# Mutating a nanobody against a Streptomyces NTF2 family protein

The target is a Streptomyces protein of the nuclear transport factor 2 (NTF2) family, possibly one domain of a longer chain. The site combines helical surface with nearby strands and loops, and it presents both polar and hydrophobic side chains.

Target sequence: MNIQEIAETWVDAYNRQDTERYHALYSDNPEVIADRFGIRIRGKQANRELISTYLAVLPDGRMTVKSLIPGDHLVAMEVDFVGTVAPGFGKLPGLPDPGQRFSAELCVVLEFHDGLICRERDYSDLPH

Starting nanobody: QVKLEESGGGSVQAGGSLRLSCAASGHIPGIVSWGWFRQVPGKEREGVARIDALGIMIWYADSVRDRFTISQDNAKNTVYLQMNSLKLEDTAIYYCTLLLQEPGRPAKFYDVWGQGTQVTVSS

The predicted pose of the binder on its target:
Amino acid sequence: MNIQEIAETWVDAYNRQDTERYHALYSDNPEVIADRFGIRIRGKQANRELISTYLAVLPDGRMTVKSLIPGDHLVAMEVDFVGTVAPGFGKLPGLPDPGQRFSAELCVVLEFHDGLICRERDYSDLPH
Amino acid sequence: QVKLEESGGGSVQAGGSLRLSCAASGHIPGIVSWGWFRQVPGKEREGVARIDALGIMIWYADSVRDRFTISQDNAKNTVYLQMNSLKLEDTAIYYCTLLLQEPGRPAKFYDVWGQGTQVTVSS
């Protein structure tokens, strides 16, 4: 698959909660930066724990790609994200109260090495 | 098959401290987060604190903020709740909870709950 197809697969795997397929798209030591949540992590296991948290906090979370801009070794996507905050977590930074609907526009930048995601940078329009 | 064992509950005078522990045993799949809840008889169970497996998403109820500290040791499959400056209104049964993930399409998430430990604060 080319990197555009891999980026589209990344979205589809998230939306299906297919964590095996999702994590297979990443290299062995990826970096993930999501400044909205104060997140900077490295490593495949840390990323598994991060994604498990997102899926648990927003179990109906869904990404819709609005635009996709391919480069030589990266893909940038504008993504609409919607979901409902799970009731078991209490008030979380950057999210509404549990049980409330959440939506955001995101810019997701996936960087590739040898056909695998080596870095992910997530930007949002939400205040910190 | 995962079992949670709480410890550290008991009686203490107001202004005192207690440290709760909760250890998971059995076949433990992927840990997502640990939590502490409490329940006063006749009232709904309320969340007290939660920490994710990475220790970067930490939440406290406003009523315990700055007095309670949640921490974890995932190598020991254990979560802690340090409770300082205890008040009469902190009297409750405290439950630990563990949110787990098993692989799948979709991934499967489920909670495990402890049986609870009594904390009693007296004047």

Every structure and binding outcome here is a computational prediction, with nothing measured. Numbering is sequential along each chain and follows no antibody scheme.

Each round mutates the reference, the best design so far. Mutated positions belong to the binder, whose binding loops are CDR1, CDR2 and CDR3. The first reference is the starting nanobody, whose placement on the target is uncertain.

## Round 1: V to L at position 32

Lengthening this CDR1 side chain from valine to leucine makes predicted binding weaker. Neither version docks convincingly, so contacts cannot explain the loss.

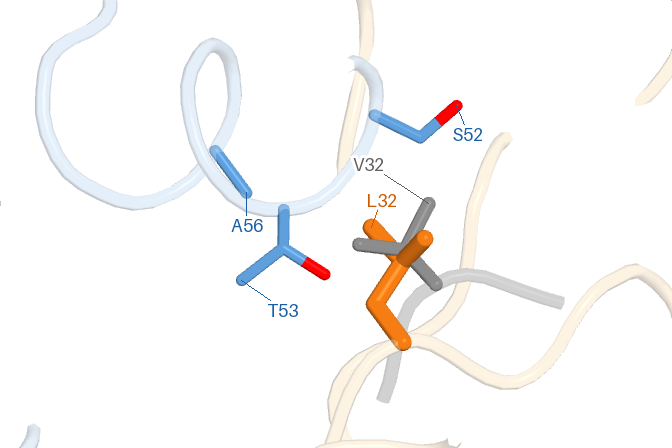
V to L at position 32 near target S52, T53 and A56, with the old side chain gray, the new one orange and target residues blue. Here and below, any dashes link polar atoms that lie close in one sampled model; the text goes by what most predictions agree on, which may be fewer bonds.

## Round 2: A to P at position 107

Proline in place of this CDR3 alanine leaves predicted affinity about the same. The ring rests against target T19, where alanine had no reliable placement, but the contact brings no clear benefit and the reference stays.

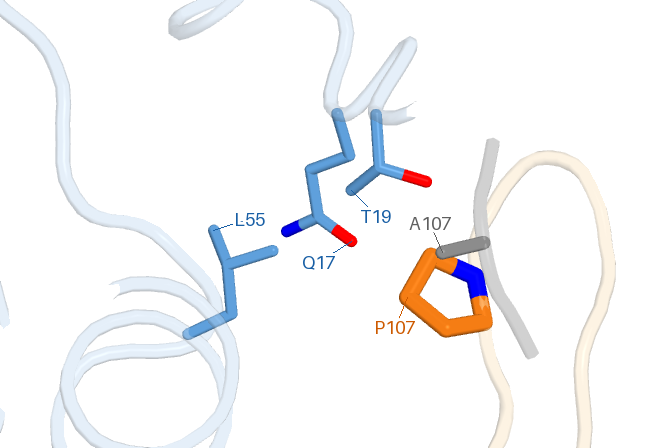
A to P at position 107, with target Q17, T19 and L55.

## Round 3: F to T at position 109

Replacing this CDR3 phenylalanine with threonine is computed to be unfavorable. A large aromatic group becomes small and polar, though both poses are too uncertain to identify a lost contact.

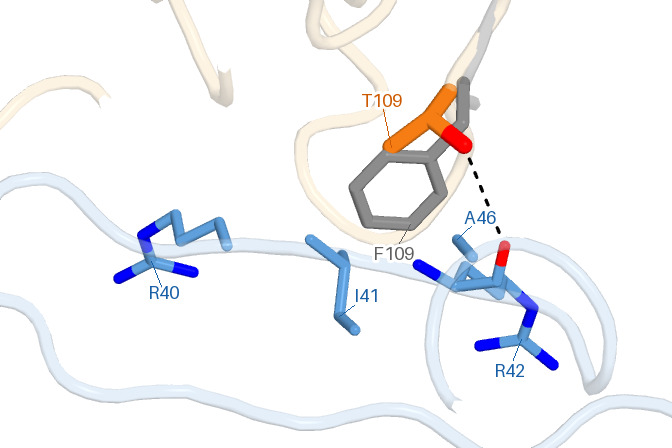
F to T at position 109 near target R40, I41, R42 and A46, with the old binder overlaid on the new pose.

## Round 4: F to Y at position 109

With tyrosine at the same position, predicted affinity decreases. The pose remains unresolved, but keeping an aromatic ring is evidently not enough when a hydroxyl comes with it.

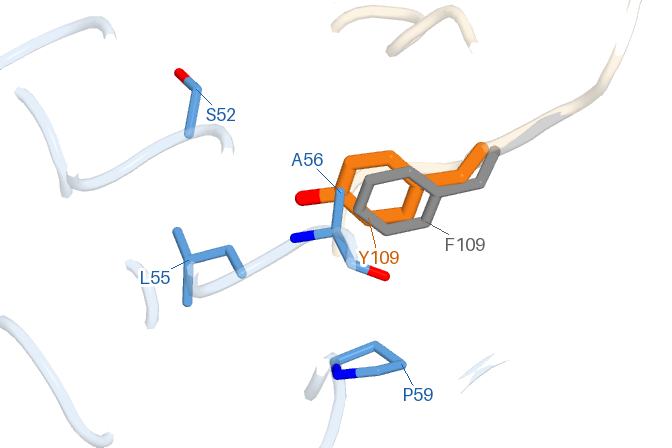
F to Y at position 109 near target S52, L55, A56 and P59, with the old binder overlaid on the new pose.

## Round 5: A to P at position 53

Changing this CDR2 alanine to proline has a negative predicted effect. Proline restricts the backbone and removes its amide hydrogen, which may disturb the loop. There is no dependable pose to check this against.

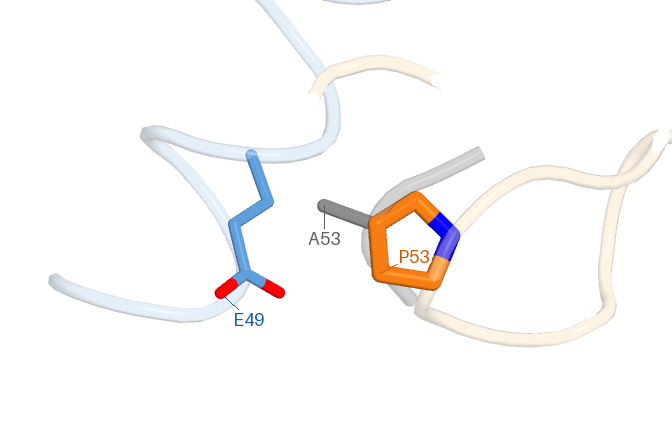
A to P at position 53, with target E49.

## Round 6: Q to L at position 101 and P to L at position 103

The design with both CDR3 leucines is predicted to bind more weakly. It gives up a polar amide and a rigid ring without settling onto the target, and the cost cannot be assigned to either mutation.

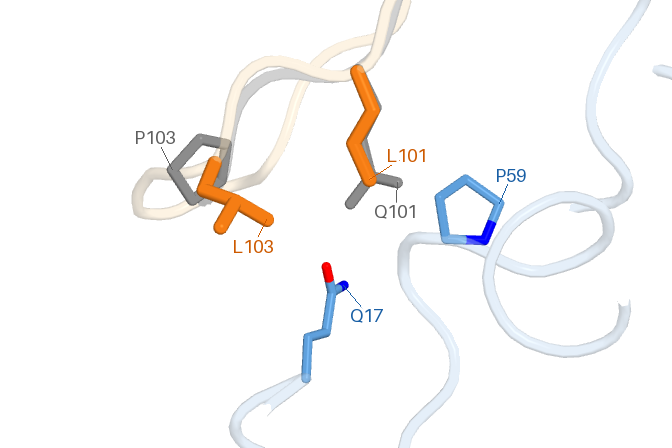
Q to L at position 101 and P to L at position 103 near target Q17 and P59, with the old binder overlaid on the new pose.

## Round 7: F to G at position 109

Removing this side chain altogether weakens predicted binding, and docking stays uncertain. Since threonine, tyrosine and glycine all fall short, the position plausibly prefers a large, fully nonpolar group.

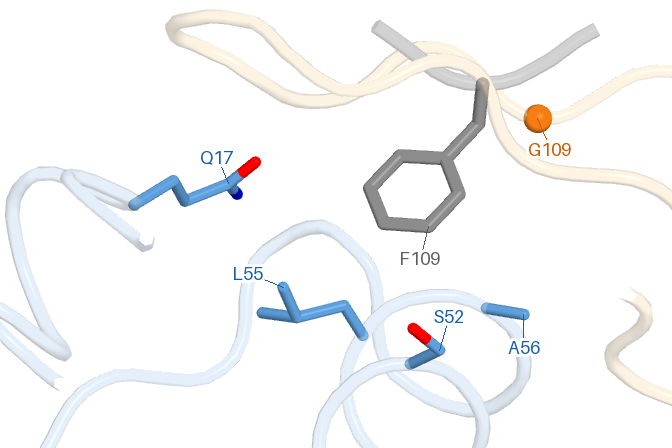
F to G at position 109, with target Q17, S52, L55 and A56.

## Round 8: I to T at position 56 and L to W at position 99

Threonine in CDR2 together with tryptophan in CDR3 is computed to be unfavorable. One adds polarity and the other bulk, but no trustworthy pose reveals which matters.

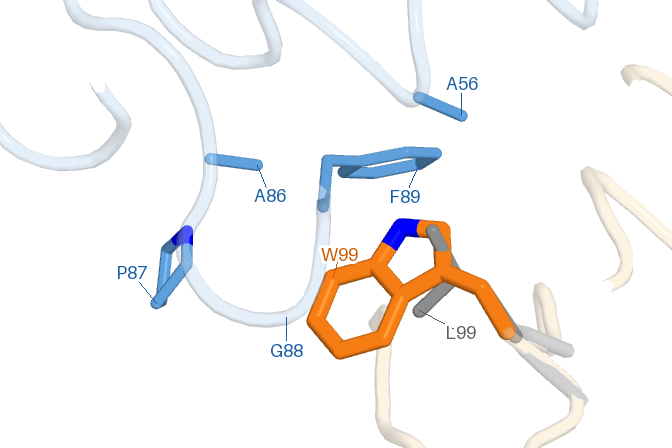
L to W at position 99 near target A56, G88 and F89, with the old binder overlaid on the new pose.

## Round 9: L to Y at position 54

Predicted affinity decreases when this CDR2 leucine becomes tyrosine. Neither design has a well-defined placement, leaving the cause open. The starting nanobody remains the reference.

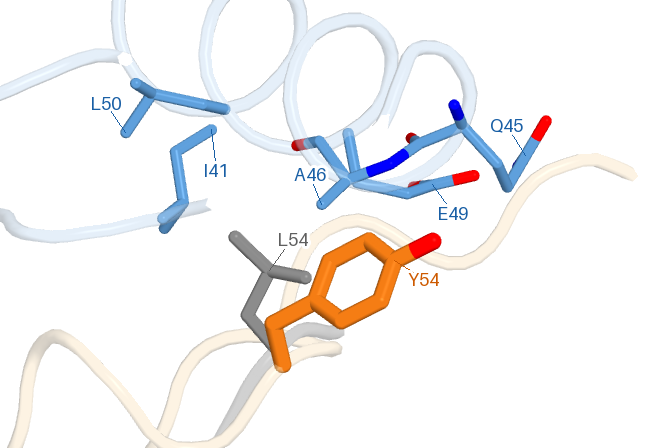
L to Y at position 54, with target I41, A46, E49 and L50.

## Round 10: M to F at position 57 and P to R at position 106

Phenylalanine in CDR2 together with arginine in CDR3 makes predicted binding stronger. Where the old residues had no settled contacts, binder F57 lies against target F37, T53 and Y54, while binder R106 grazes target R16 and Q17.

A rigid ring suits this largely aromatic patch, and arginine suits polar surroundings, but their contributions cannot be separated. Both mutations enter the reference.

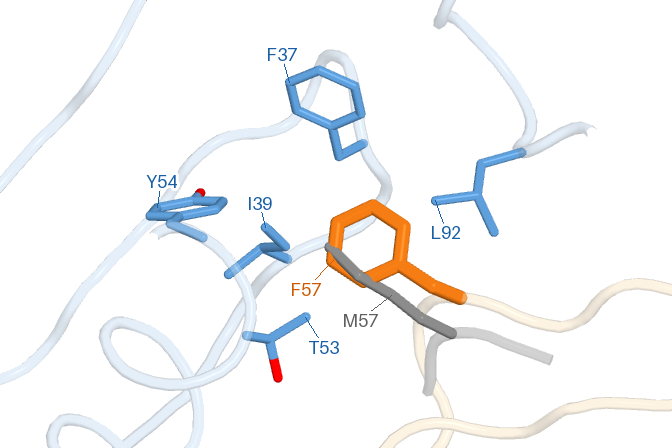
M to F at position 57, with target F37, I39, T53, Y54 and L92.

## Round 11: I to A at position 56 and L to K at position 99

With alanine in CDR2 and lysine in CDR3, the design is predicted to bind far more weakly. In the reference, binder I56 contacts target I39 and binder L99 contacts target F89. After the mutations, the pose is no longer reliable.

Shrinking one hydrophobic partner and charging the other probably undermines this packing, though either could dominate. Round 8 also lost ground by changing both positions. The reference stands.

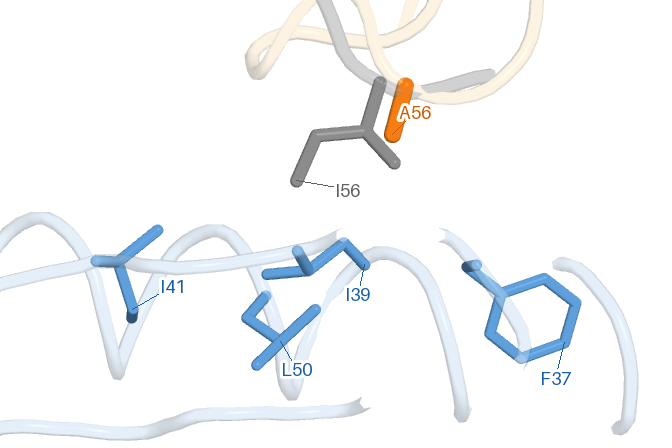
I to A at position 56, with target F37, I39, I41 and L50.

## Round 12: S to F at position 33

Exchanging this CDR1 serine for phenylalanine greatly increases predicted affinity. Serine only brushes target F89, whereas the ring nestles against target T53, V57 and F89. Elsewhere, binder A107 gains contact with target L55, and binder F57 loses target F37.

The likely explanation is that phenylalanine fills a hydrophobic space that serine is too small and polar to occupy. This design becomes the reference.

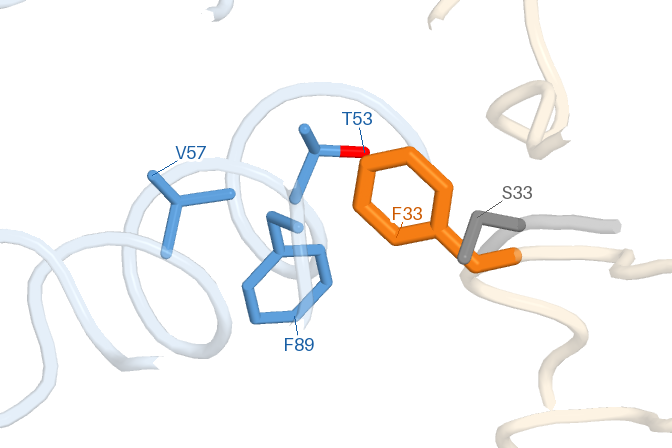
S to F at position 33, with target T53, V57 and F89.

## Round 13: G to N at position 30

Asparagine in place of this CDR1 glycine has an essentially neutral predicted effect. Glycine makes no lasting contact, while asparagine hydrogen-bonds to target Q45, and binder F57 regains target F37.

However, binder R105 loses its hydrogen bonds to target T19, and binder R106 loses its bond to the backbone of target R16. Gains and losses may cancel, and glycine is kept.

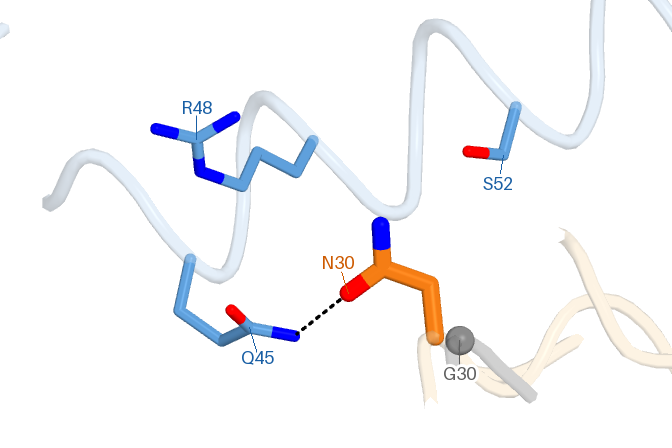
G to N at position 30, with target Q45, R48 and S52.

## Round 14: W to M at position 34

Predicted binding hardly changes when this CDR1 tryptophan becomes methionine. Neither residue consistently touches the target, which fits the neutral result. The reference keeps tryptophan.

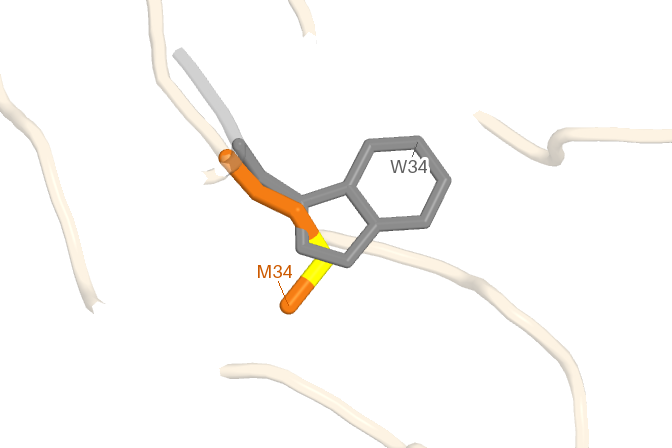
W to M at position 34, with no target residue near enough to draw.

## Round 15: L to F at position 54

Phenylalanine at this CDR2 position is predicted to bind about as tightly as leucine. It keeps leucine's contacts with target A46, E49 and L50 and also reaches target I41.

Binder D52, I56 and F57 gain target T53, F37 and V57, respectively, while binder F33, A53 and A107 lose target T53, E49 and L55. The larger ring seems to redistribute packing without improving it, so leucine stays.

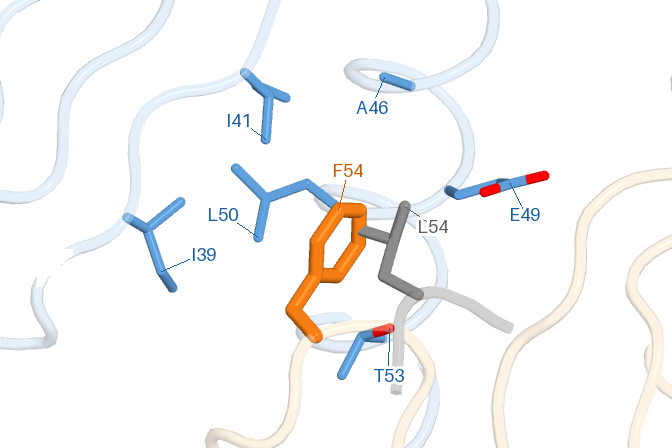
L to F at position 54, with target I41, A46, E49 and L50.

## Round 16: I to R at position 31

Turning this CDR1 isoleucine into arginine is computed to be favorable. Isoleucine has no persistent partner, but the long, positively charged arginine forms a salt bridge with target E49, a plausible source of the gain.

Binder D52 also picks up target T53, and binder F57 adds target V57 and L95. Binder R105 loses a backbone hydrogen bond to target T19, and binder A107 parts from target L55. The mutation is carried forward.

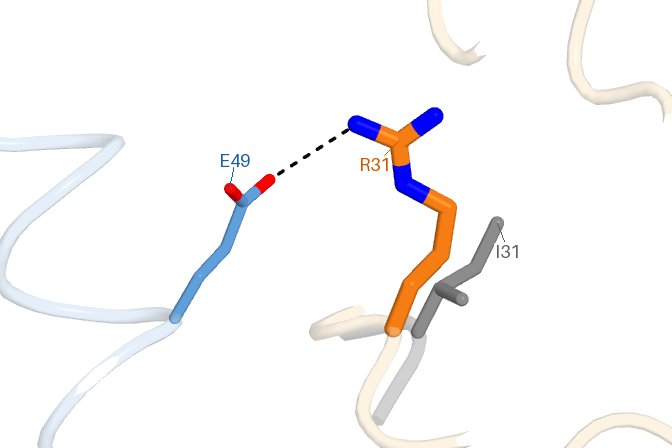
I to R at position 31, with target E49.

## What this target wants from a binder

The best design is that of round 16, carrying R31, F33, F57 and R106. It is predicted to bind far more tightly than the start, with moderate confidence in the modelled interface.

Final nanobody: QVKLEESGGGSVQAGGSLRLSCAASGHIPGRVFWGWFRQVPGKEREGVARIDALGIFIWYADSVRDRFTISQDNAKNTVYLQMNSLKLEDTAIYYCTLLLQEPGRRAKFYDVWGQGTQVTVSS

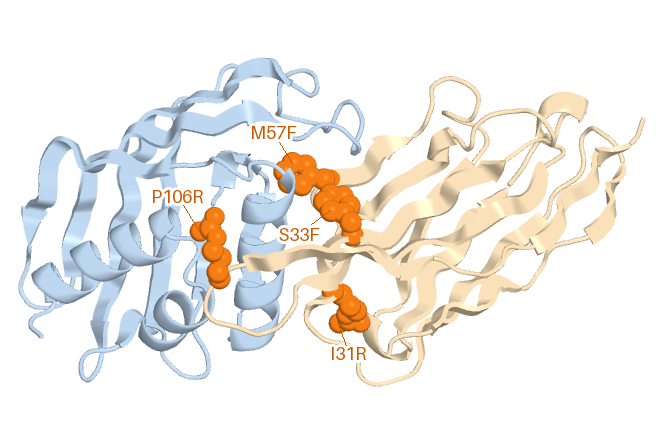
The whole final complex, with the target pale blue, the binder pale orange and side chains that differ from the start as orange spheres.

The predictions favor a hydrophobic center. Binder F33, the clearest single gain, sits against target V57 and F89, and binder F57 covers target T53, V57, L92 and L95. Around them, nonpolar side chains suit binder positions 54 (leucine or phenylalanine, by target A46 and L50), 56 (isoleucine, by target I39), 99 (leucine, by target F89) and 109 (phenylalanine, by target L55 and A56).

At the polar edges, the predictions favor arginine at binder position 31, opposite target E49. In the model, binder R105 also pairs with target D18, and binder R50, R106 and A107 hydrogen-bond to the target backbone at G88, R16 and Q17, respectively. Of these, only R106 is new, and it was never tested alone.

The predictions argue against combining a small residue at binder position 56 with a charged one at 99. With less structural certainty, they also disfavor leucine at 32, proline at 53, tyrosine at 54, threonine, tyrosine or glycine at 109, paired leucines at 101 and 103, and threonine at 56 with tryptophan at 99. An added contact does not guarantee higher predicted affinity, especially when it displaces others.